Client: The target is a bacterial DUF2190 family protein, with this sequence: MASGPAKFVQEGGSIDYTPGADVLVGAVVVQADLIGITQAPIKAGQLGSIAVTGVFDFNKAVGAGSAIPAGTLTYWDAAAQNATKNAAAGANKLIGKAVKATVDADTIVRVRLQQ

The starting nanobody, numbered sequentially along its chain, is: QVQLQESGGGLVQAGGSLRLSCVASGRTDYINQMVWFRQAPGKERKFVAAINLGAIEYAESVKGRFTISRDNAKNTVHLQMNSLKPEDTAVYYCHSHVVFLGAAYWGKGTQVTVSS

Predicted complex (target, then binder):
Amino acid sequence: MASGPAKFVQEGGSIDYTPGADVLVGAVVVQADLIGITQAPIKAGQLGSIAVTGVFDFNKAVGAGSAIPAGTLTYWDAAAQNATKNAAAGANKLIGKAVKATVDADTIVRVRLQQ
Amino acid sequence: QVQLQESGGGLVQAGGSLRLSCVASGRTDYINQMVWFRQAPGKERKFVAAINLGAIEYAESVKGRFTISRDNAKNTVHLQMNSLKPEDTAVYYCHSHVVFLGAAYWGKGTQVTVSS
Repeated sequence: MASGPAKFVQEGGSIDYTPGADVLVGAVVVQADLIGITQAPIKAGQLGSIAVTGVFDFNKAVGAGSAIPAGTLTYWDAAAQNATKNAAAGANKLIGKAVKATVDADTIVRVRLQQ
Repeated sequence: QVQLQESGGGLVQAGGSLRLSCVASGRTDYINQMVWFRQAPGKERKFVAAINLGAIEYAESVKGRFTISRDNAKNTVHLQMNSLKPEDTAVYYCHSHVVFLGAAYWGKGTQVTVSS
């Protein structure tokens, strides 16, 4: 019996990551279209991991028009270091979907990672 | 635990200036975003200004008059308030939702009163 071109490696809740500079815990790592979250500090050049599944809280953009309704596609603005509903024509990479509605004055948004 | 303490409020005539400070203590190494809110009597708390590593944001009503700044060495955030108006009268609160600690922290507030 022939096998197909794919083989299971791991469950994939976290993946390997070796940073080029020291990273803190709770860092949002952007690898092209992939978002991962560090769960521990990782020194430059050392093998660590980033979570690529799960539900995480992020600081969000605050002020007029910044509310993120539940179920809304939510993006990471790396320049601002905030979550936002604004994709910025692809400059902001998709985190996933907000799991609870926010209002303009909210400073945090809860997002399920989904890329 | 994080504790936030505001200072610098007071009574000032319209057109005057005040400088608010918010000093953070405790687990300050986890603080990323600091936000000023204000609340007039009988009103909802309203966003004023926010600062984090990459961005500063202002409410439209204070743009050009208020400046937020941060001194990480002293764990302090400042709000320079110029050209004050009677509408700026409120209790000003310093706030941080520290994501890694899973908690929101508020100062006790400092009163700003602008007389006409």

How does it sit?

Consultant: All structures and outcomes here are model predictions, so experiments could show something different. In CDR1, Gln33 hydrogen-bonds to the target's Asn59 and Lys60 backbone. In CDR2, Asn52, Leu53 and Ala55 meet the target's Ala80 to Asn82 stretch. In CDR3, His95 hydrogen-bonds to target Thr107, while His97, Val99 and Phe100 rest on target Ile108, Asp57 and Val25 respectively. Framework Phe37 and Phe47 cover target Thr107 and Val62.

Client: Is there any binding benefit from Phe100 to Gly?

Consultant: None, it's a large predicted liability. The ring lay against target Val25, and without it no reliable binding pose emerges. Glycine removes the whole side chain and may also loosen CDR3.

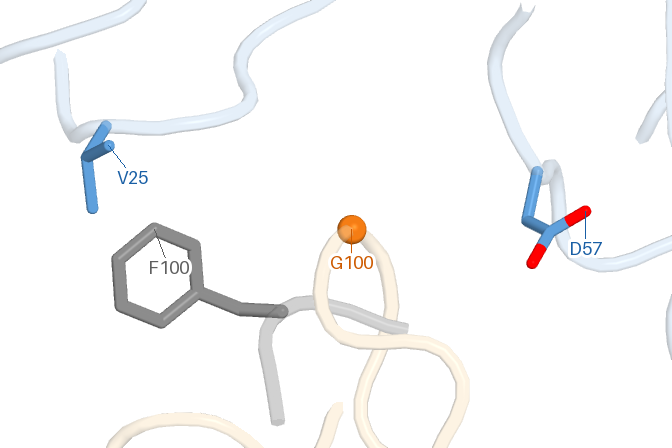
Phe100 to Gly, overlaid on the earlier pose near Val25 and Asp57, with the old side chain gray, the new orange and target residues blue. These views use one predicted model apiece and draw its polar contacts as dashes; the text counts only contacts that most of the models share.

Client: Is the Val99 to Asn variant predicted to strengthen or weaken binding?

Consultant: Predicted to weaken it greatly. Valine sits against target Asp57 and Phe58, whereas asparagine yields no convincing complex. The spot probably prefers a nonpolar group to an amide that must shed water.

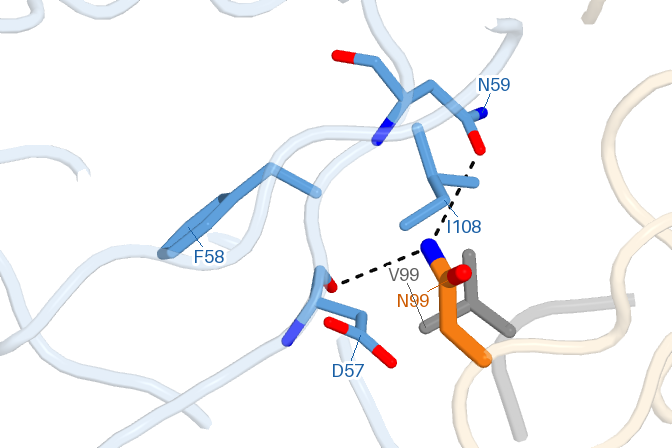
Val99 to Asn, near target Asp57, Phe58, Asn59 and Ile108.

Client: Does Asn52 to Thr improve binding, or is it a liability?

Consultant: It improves predicted binding, and this becomes the working design. Asparagine hydrogen-bonded to target Asn82 and the backbone of Ala80 and Gln81. Threonine keeps only the Ala80 bond, but binder Asn32 gains one to the Gln81 backbone. The shorter side chain may let neighbouring loops settle better.

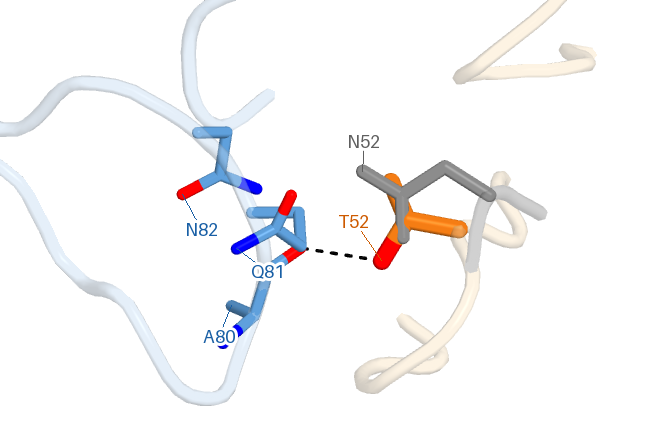
Asn52 to Thr, near target Ala80, Gln81 and Asn82.

Client: With Thr52 in place, does Val99 to Asn improve binding?

Consultant: No, it makes predicted binding far worse. Valine here touches target Asp57, Phe58 and Asn59, and the asparagine variant again has no dependable pose. The apparent preference for a nonpolar residue survives the CDR2 change.

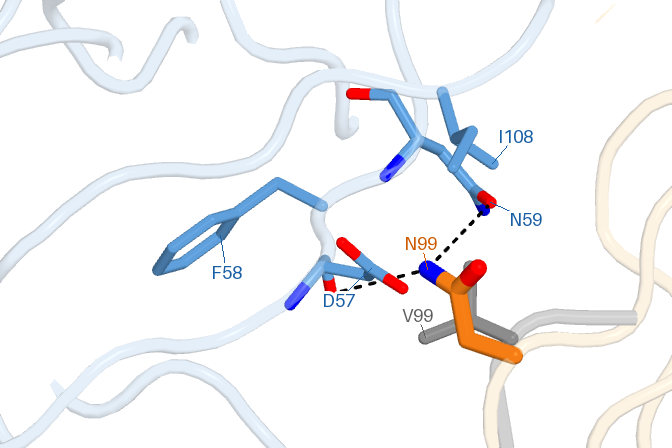
Val99 to Asn, beside target Asp57, Phe58, Asn59 and Ile108.

Client: What is the expected outcome of Gln33 to Arg, Leu53 to Gly and Glu57 to Thr, relative to the working design?

Consultant: Binding is likely improved, and all three carry forward. Arg33 keeps glutamine's contacts with target Asn59 and the Lys60 backbone, and its longer side chain also hydrogen-bonds to the Thr107 backbone. Gly53 gives up leucine's contact with target Gln81, which binder Thr52 and Ala55 now lean on. The binder's position 57 goes from grazing target Val62 to grazing Ala80 and Asn82.

Elsewhere, binder Phe37 reaches target Val62, while Asn32, Thr52 and His97 lose their hydrogen bonds to target Gln81, Ala80 and Asn59 respectively. Arginine's reach is a plausible contributor, but no swap can be credited separately.

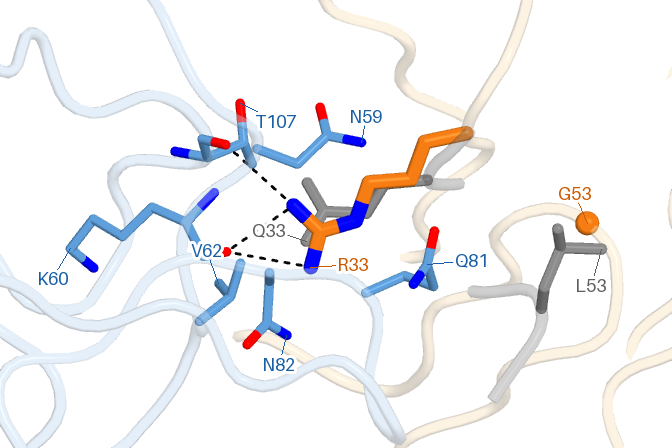
Gln33 to Arg and Leu53 to Gly, near target Asn59, Lys60, Gln81 and Thr107.

Client: How does predicted affinity change with His97 to Phe and Val99 to Leu?

Consultant: Predicted affinity rises, and both join the working design. Phe97 lies on target Ile108 as histidine did, while Leu99 keeps valine's contact with target Asp57 and extends to Ile108. Binder His95 loses touch with target Thr107. The pair probably gives the hydrophobic Ile108 a better nonpolar cover.

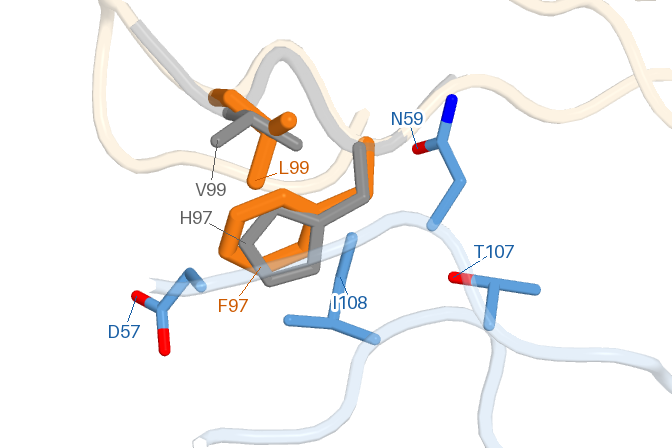
His97 to Phe and Val99 to Leu, near target Asp57, Asn59, Thr107 and Ile108.

Client: Any binding benefit from Asn32 to Lys with Arg33 to Tyr?

Consultant: None, the pair is a major predicted liability, with no credible pose. Asn32 hydrogen-bonded to target Asn59, and Arg33 bridged the backbone of target Lys60 and Thr107. Lysine may be too long for the first job or tyrosine too rigid for the second.

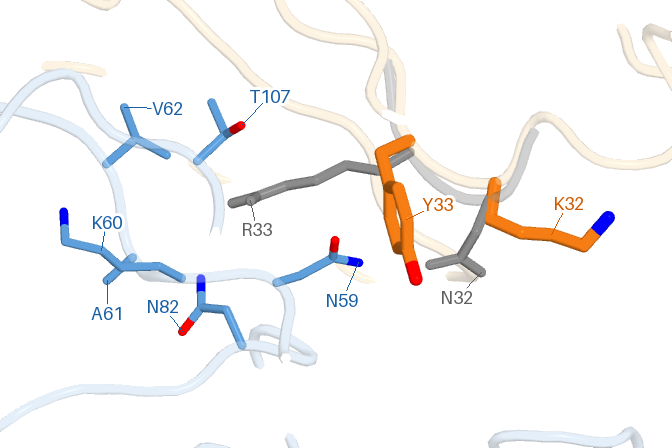
Asn32 to Lys and Arg33 to Tyr, overlaid on the earlier pose near target Asn59, Lys60 and Thr107.

Client: Are Leu99 to Ile and Phe100 to Ile together predicted to strengthen or weaken binding?

Consultant: Neither; predicted binding stays about the same, so the working design stands. Ile99 retains leucine's contacts with target Asp57 and Ile108 and adds Phe58. Ile100 has no consistent contact where the ring covered target Val25 and Gly26, which suggests that contact is dispensable.

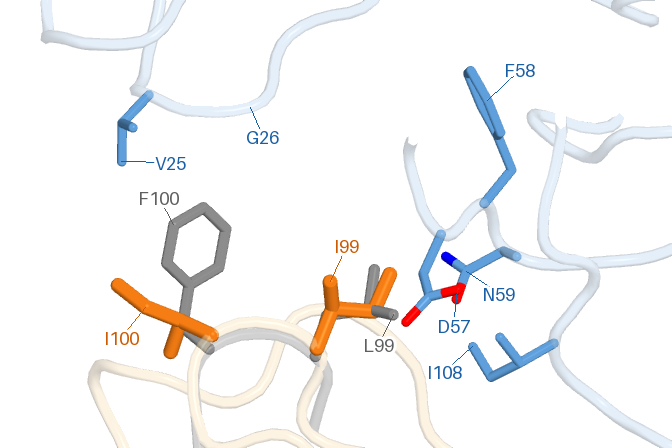
Leu99 to Ile and Phe100 to Ile, near target Val25, Gly26, Asp57, Phe58 and Ile108.

Client: Do Phe97 to Ile and Phe100 to Arg improve binding, or are they a liability?

Consultant: They're a severe liability in the prediction. The rings rested on target Ile108 and on Val25 and Gly26, and the variant finds no clear placement. Losing a flat face over Ile108 could be responsible, as could putting a charge beside Val25.

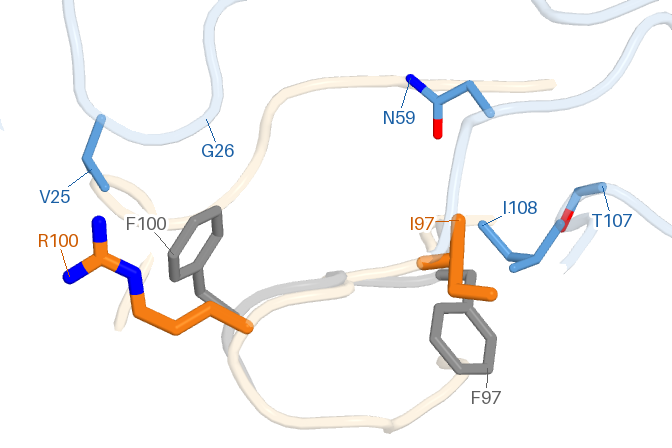
Phe97 to Ile and Phe100 to Arg, overlaid on the earlier pose near target Val25, Gly26 and Ile108.

Client: Does combining Thr52 to Val, Leu99 to Lys and Phe100 to Leu improve binding?

Consultant: No, modelled binding gets far worse. The old residues met target Gln81, Asp57 with Ile108, and Val25 with Gly26, respectively, and no trustworthy pose remains. Lysine might seem a partner for Asp57, but its charge replaces nonpolar packing. That fits the asparagine results at 99, though the other swaps could contribute.

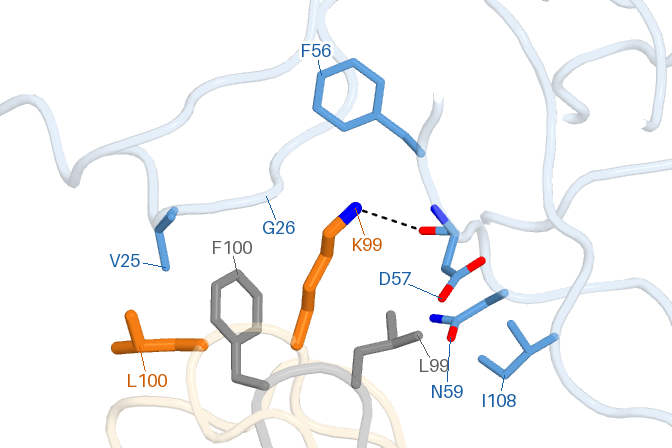
Leu99 to Lys and Phe100 to Leu, near target Val25, Gly26, Asp57 and Ile108.

Client: What outcome is expected from Arg33 to His, Thr52 to Tyr and Phe97 to Leu?

Consultant: Binding is likely much impaired against the working design, and the pose is uncertain. Histidine lacks arginine's reach toward target Thr107, tyrosine adds bulk where threonine met target Gln81, and leucine removes the ring over target Ile108. Any of these could explain it.

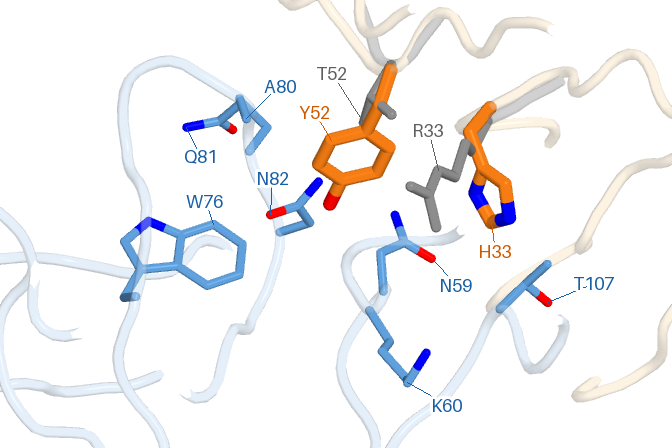
Arg33 to His and Thr52 to Tyr, overlaid on the earlier pose near target Asn59, Lys60, Gln81 and Thr107.

Client: What happens to predicted affinity with Phe100 to Ile alone?

Consultant: Predicted affinity holds steady, and Phe100 stays. Isoleucine only brushes target Val25, where the ring covered both Val25 and Gly26. So glycine's earlier cost may reflect loop flexibility more than lost contact.

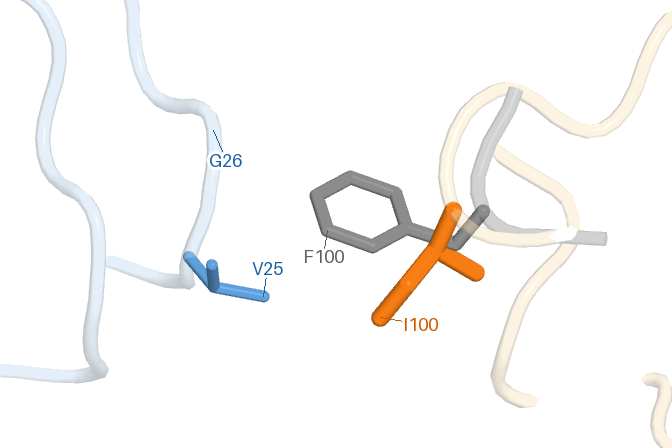
Phe100 to Ile, near target Val25 and Gly26.

Client: Is there any benefit from Thr52 to Trp, Ala55 to Tyr and Leu99 to Met?

Consultant: None, they're a large predicted liability, leaving no well-defined complex. Little Thr52 and Ala55 sat against target Gln81, with Ala55 also on Ala80, so big rings may crowd that loop. Methionine stays nonpolar where leucine met target Asp57 and Ile108, but its own effect is unresolved.

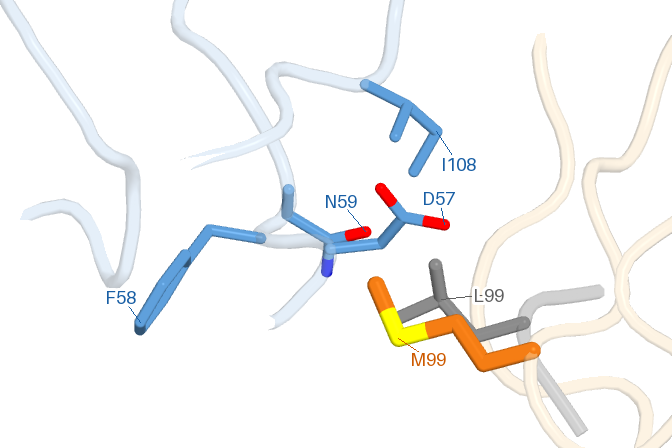
Leu99 to Met, near target Asp57, Phe58, Asn59 and Ile108.

Client: Is Thr52 to His predicted to strengthen or weaken binding?

Consultant: Predicted to weaken it sharply. Threonine tucked against target Gln81, and histidine gives no reliable pose. This swap isolates position 52 and suggests a ring fits poorly there, consistent with the variants carrying tyrosine or tryptophan.

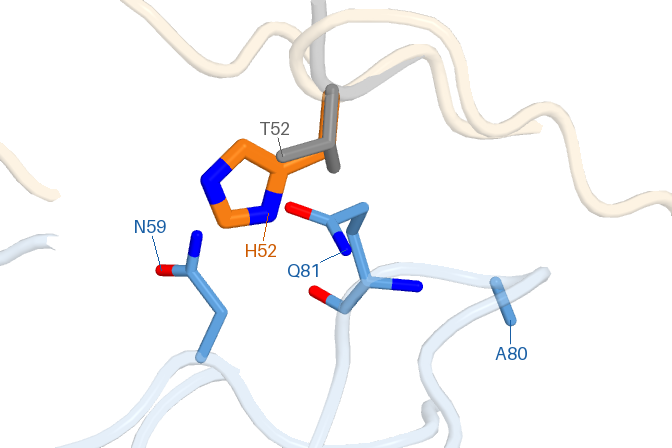
Thr52 to His, overlaid on the earlier pose near target Asn59, Ala80 and Gln81.

Client: Does Phe100 to Tyr improve binding, or is it a liability?

Consultant: Neither; it's predicted to be neutral, so the working design is unchanged. Tyrosine covers target Val25 and Gly26 just as phenylalanine does, and its hydroxyl appears to add nothing.

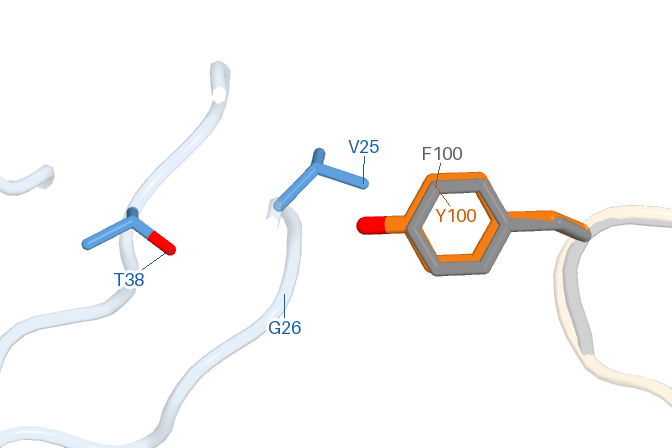
Phe100 to Tyr, near target Val25, Gly26 and Thr38.

Client: Do Arg33 to Tyr, Phe97 to Trp and Phe100 to Ile improve binding?

Consultant: No, computed binding is far worse, with no convincing pose. Ile100 alone was neutral, so suspicion falls on the others. Tyrosine may break arginine's bridge between target Lys60 and Thr107, or tryptophan may be too large over target Ile108.

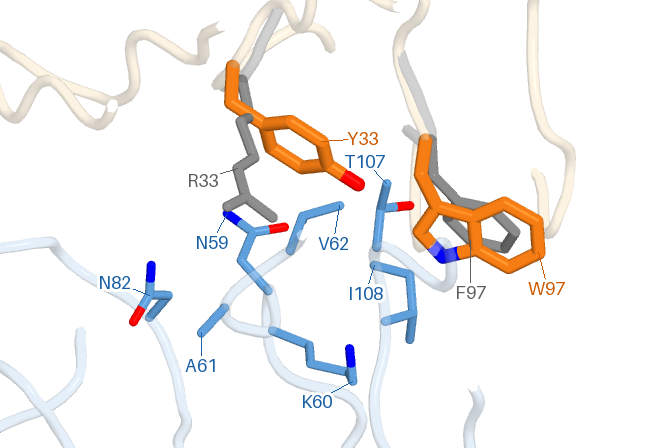
Arg33 to Tyr and Phe97 to Trp, overlaid on the earlier pose near target Asn59, Lys60, Thr107 and Ile108.

Client: Which design comes out best overall?

Consultant: The one carrying Arg33, Thr52, Gly53, Thr57, Phe97 and Leu99. It has a confidently modelled interface and is predicted to bind far better than the start. Its sequence is: QVQLQESGGGLVQAGGSLRLSCVASGRTDYINRMVWFRQAPGKERKFVAAITGGAITYAESVKGRFTISRDNAKNTVHLQMNSLKPEDTAVYYCHSFVLFLGAAYWGKGTQVTVSS

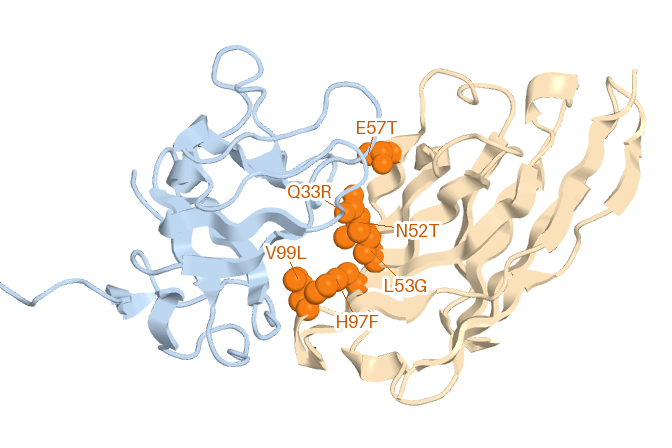
The whole final complex, with the target pale blue, the binder pale orange and side chains that differ from the start as orange spheres.

Client: So what does this target want from a binder?

Consultant: The predictions favor nonpolar cover over the target's Ile108 and Asp57, from Phe97 and a branched side chain such as leucine or isoleucine at 99. They favor hydrogen bonds from Asn32 to target Asn59, and from the long Arg33 to the backbone of target Lys60 and Thr107. Compact Thr52 and Ala55 suit the target's Ala80 and Gln81, while framework Phe37 and Phe47 cover its Val62 region. Position 100, by target Val25, accepts phenylalanine, tyrosine or isoleucine.

The clearest things to avoid are asparagine at 99, histidine at 52 and glycine at 100. Other rings at 52 or 55, charges at 99 or 100, and replacements for Asn32, Arg33 or Phe97 also look unfavorable, though that evidence comes only from combined swaps.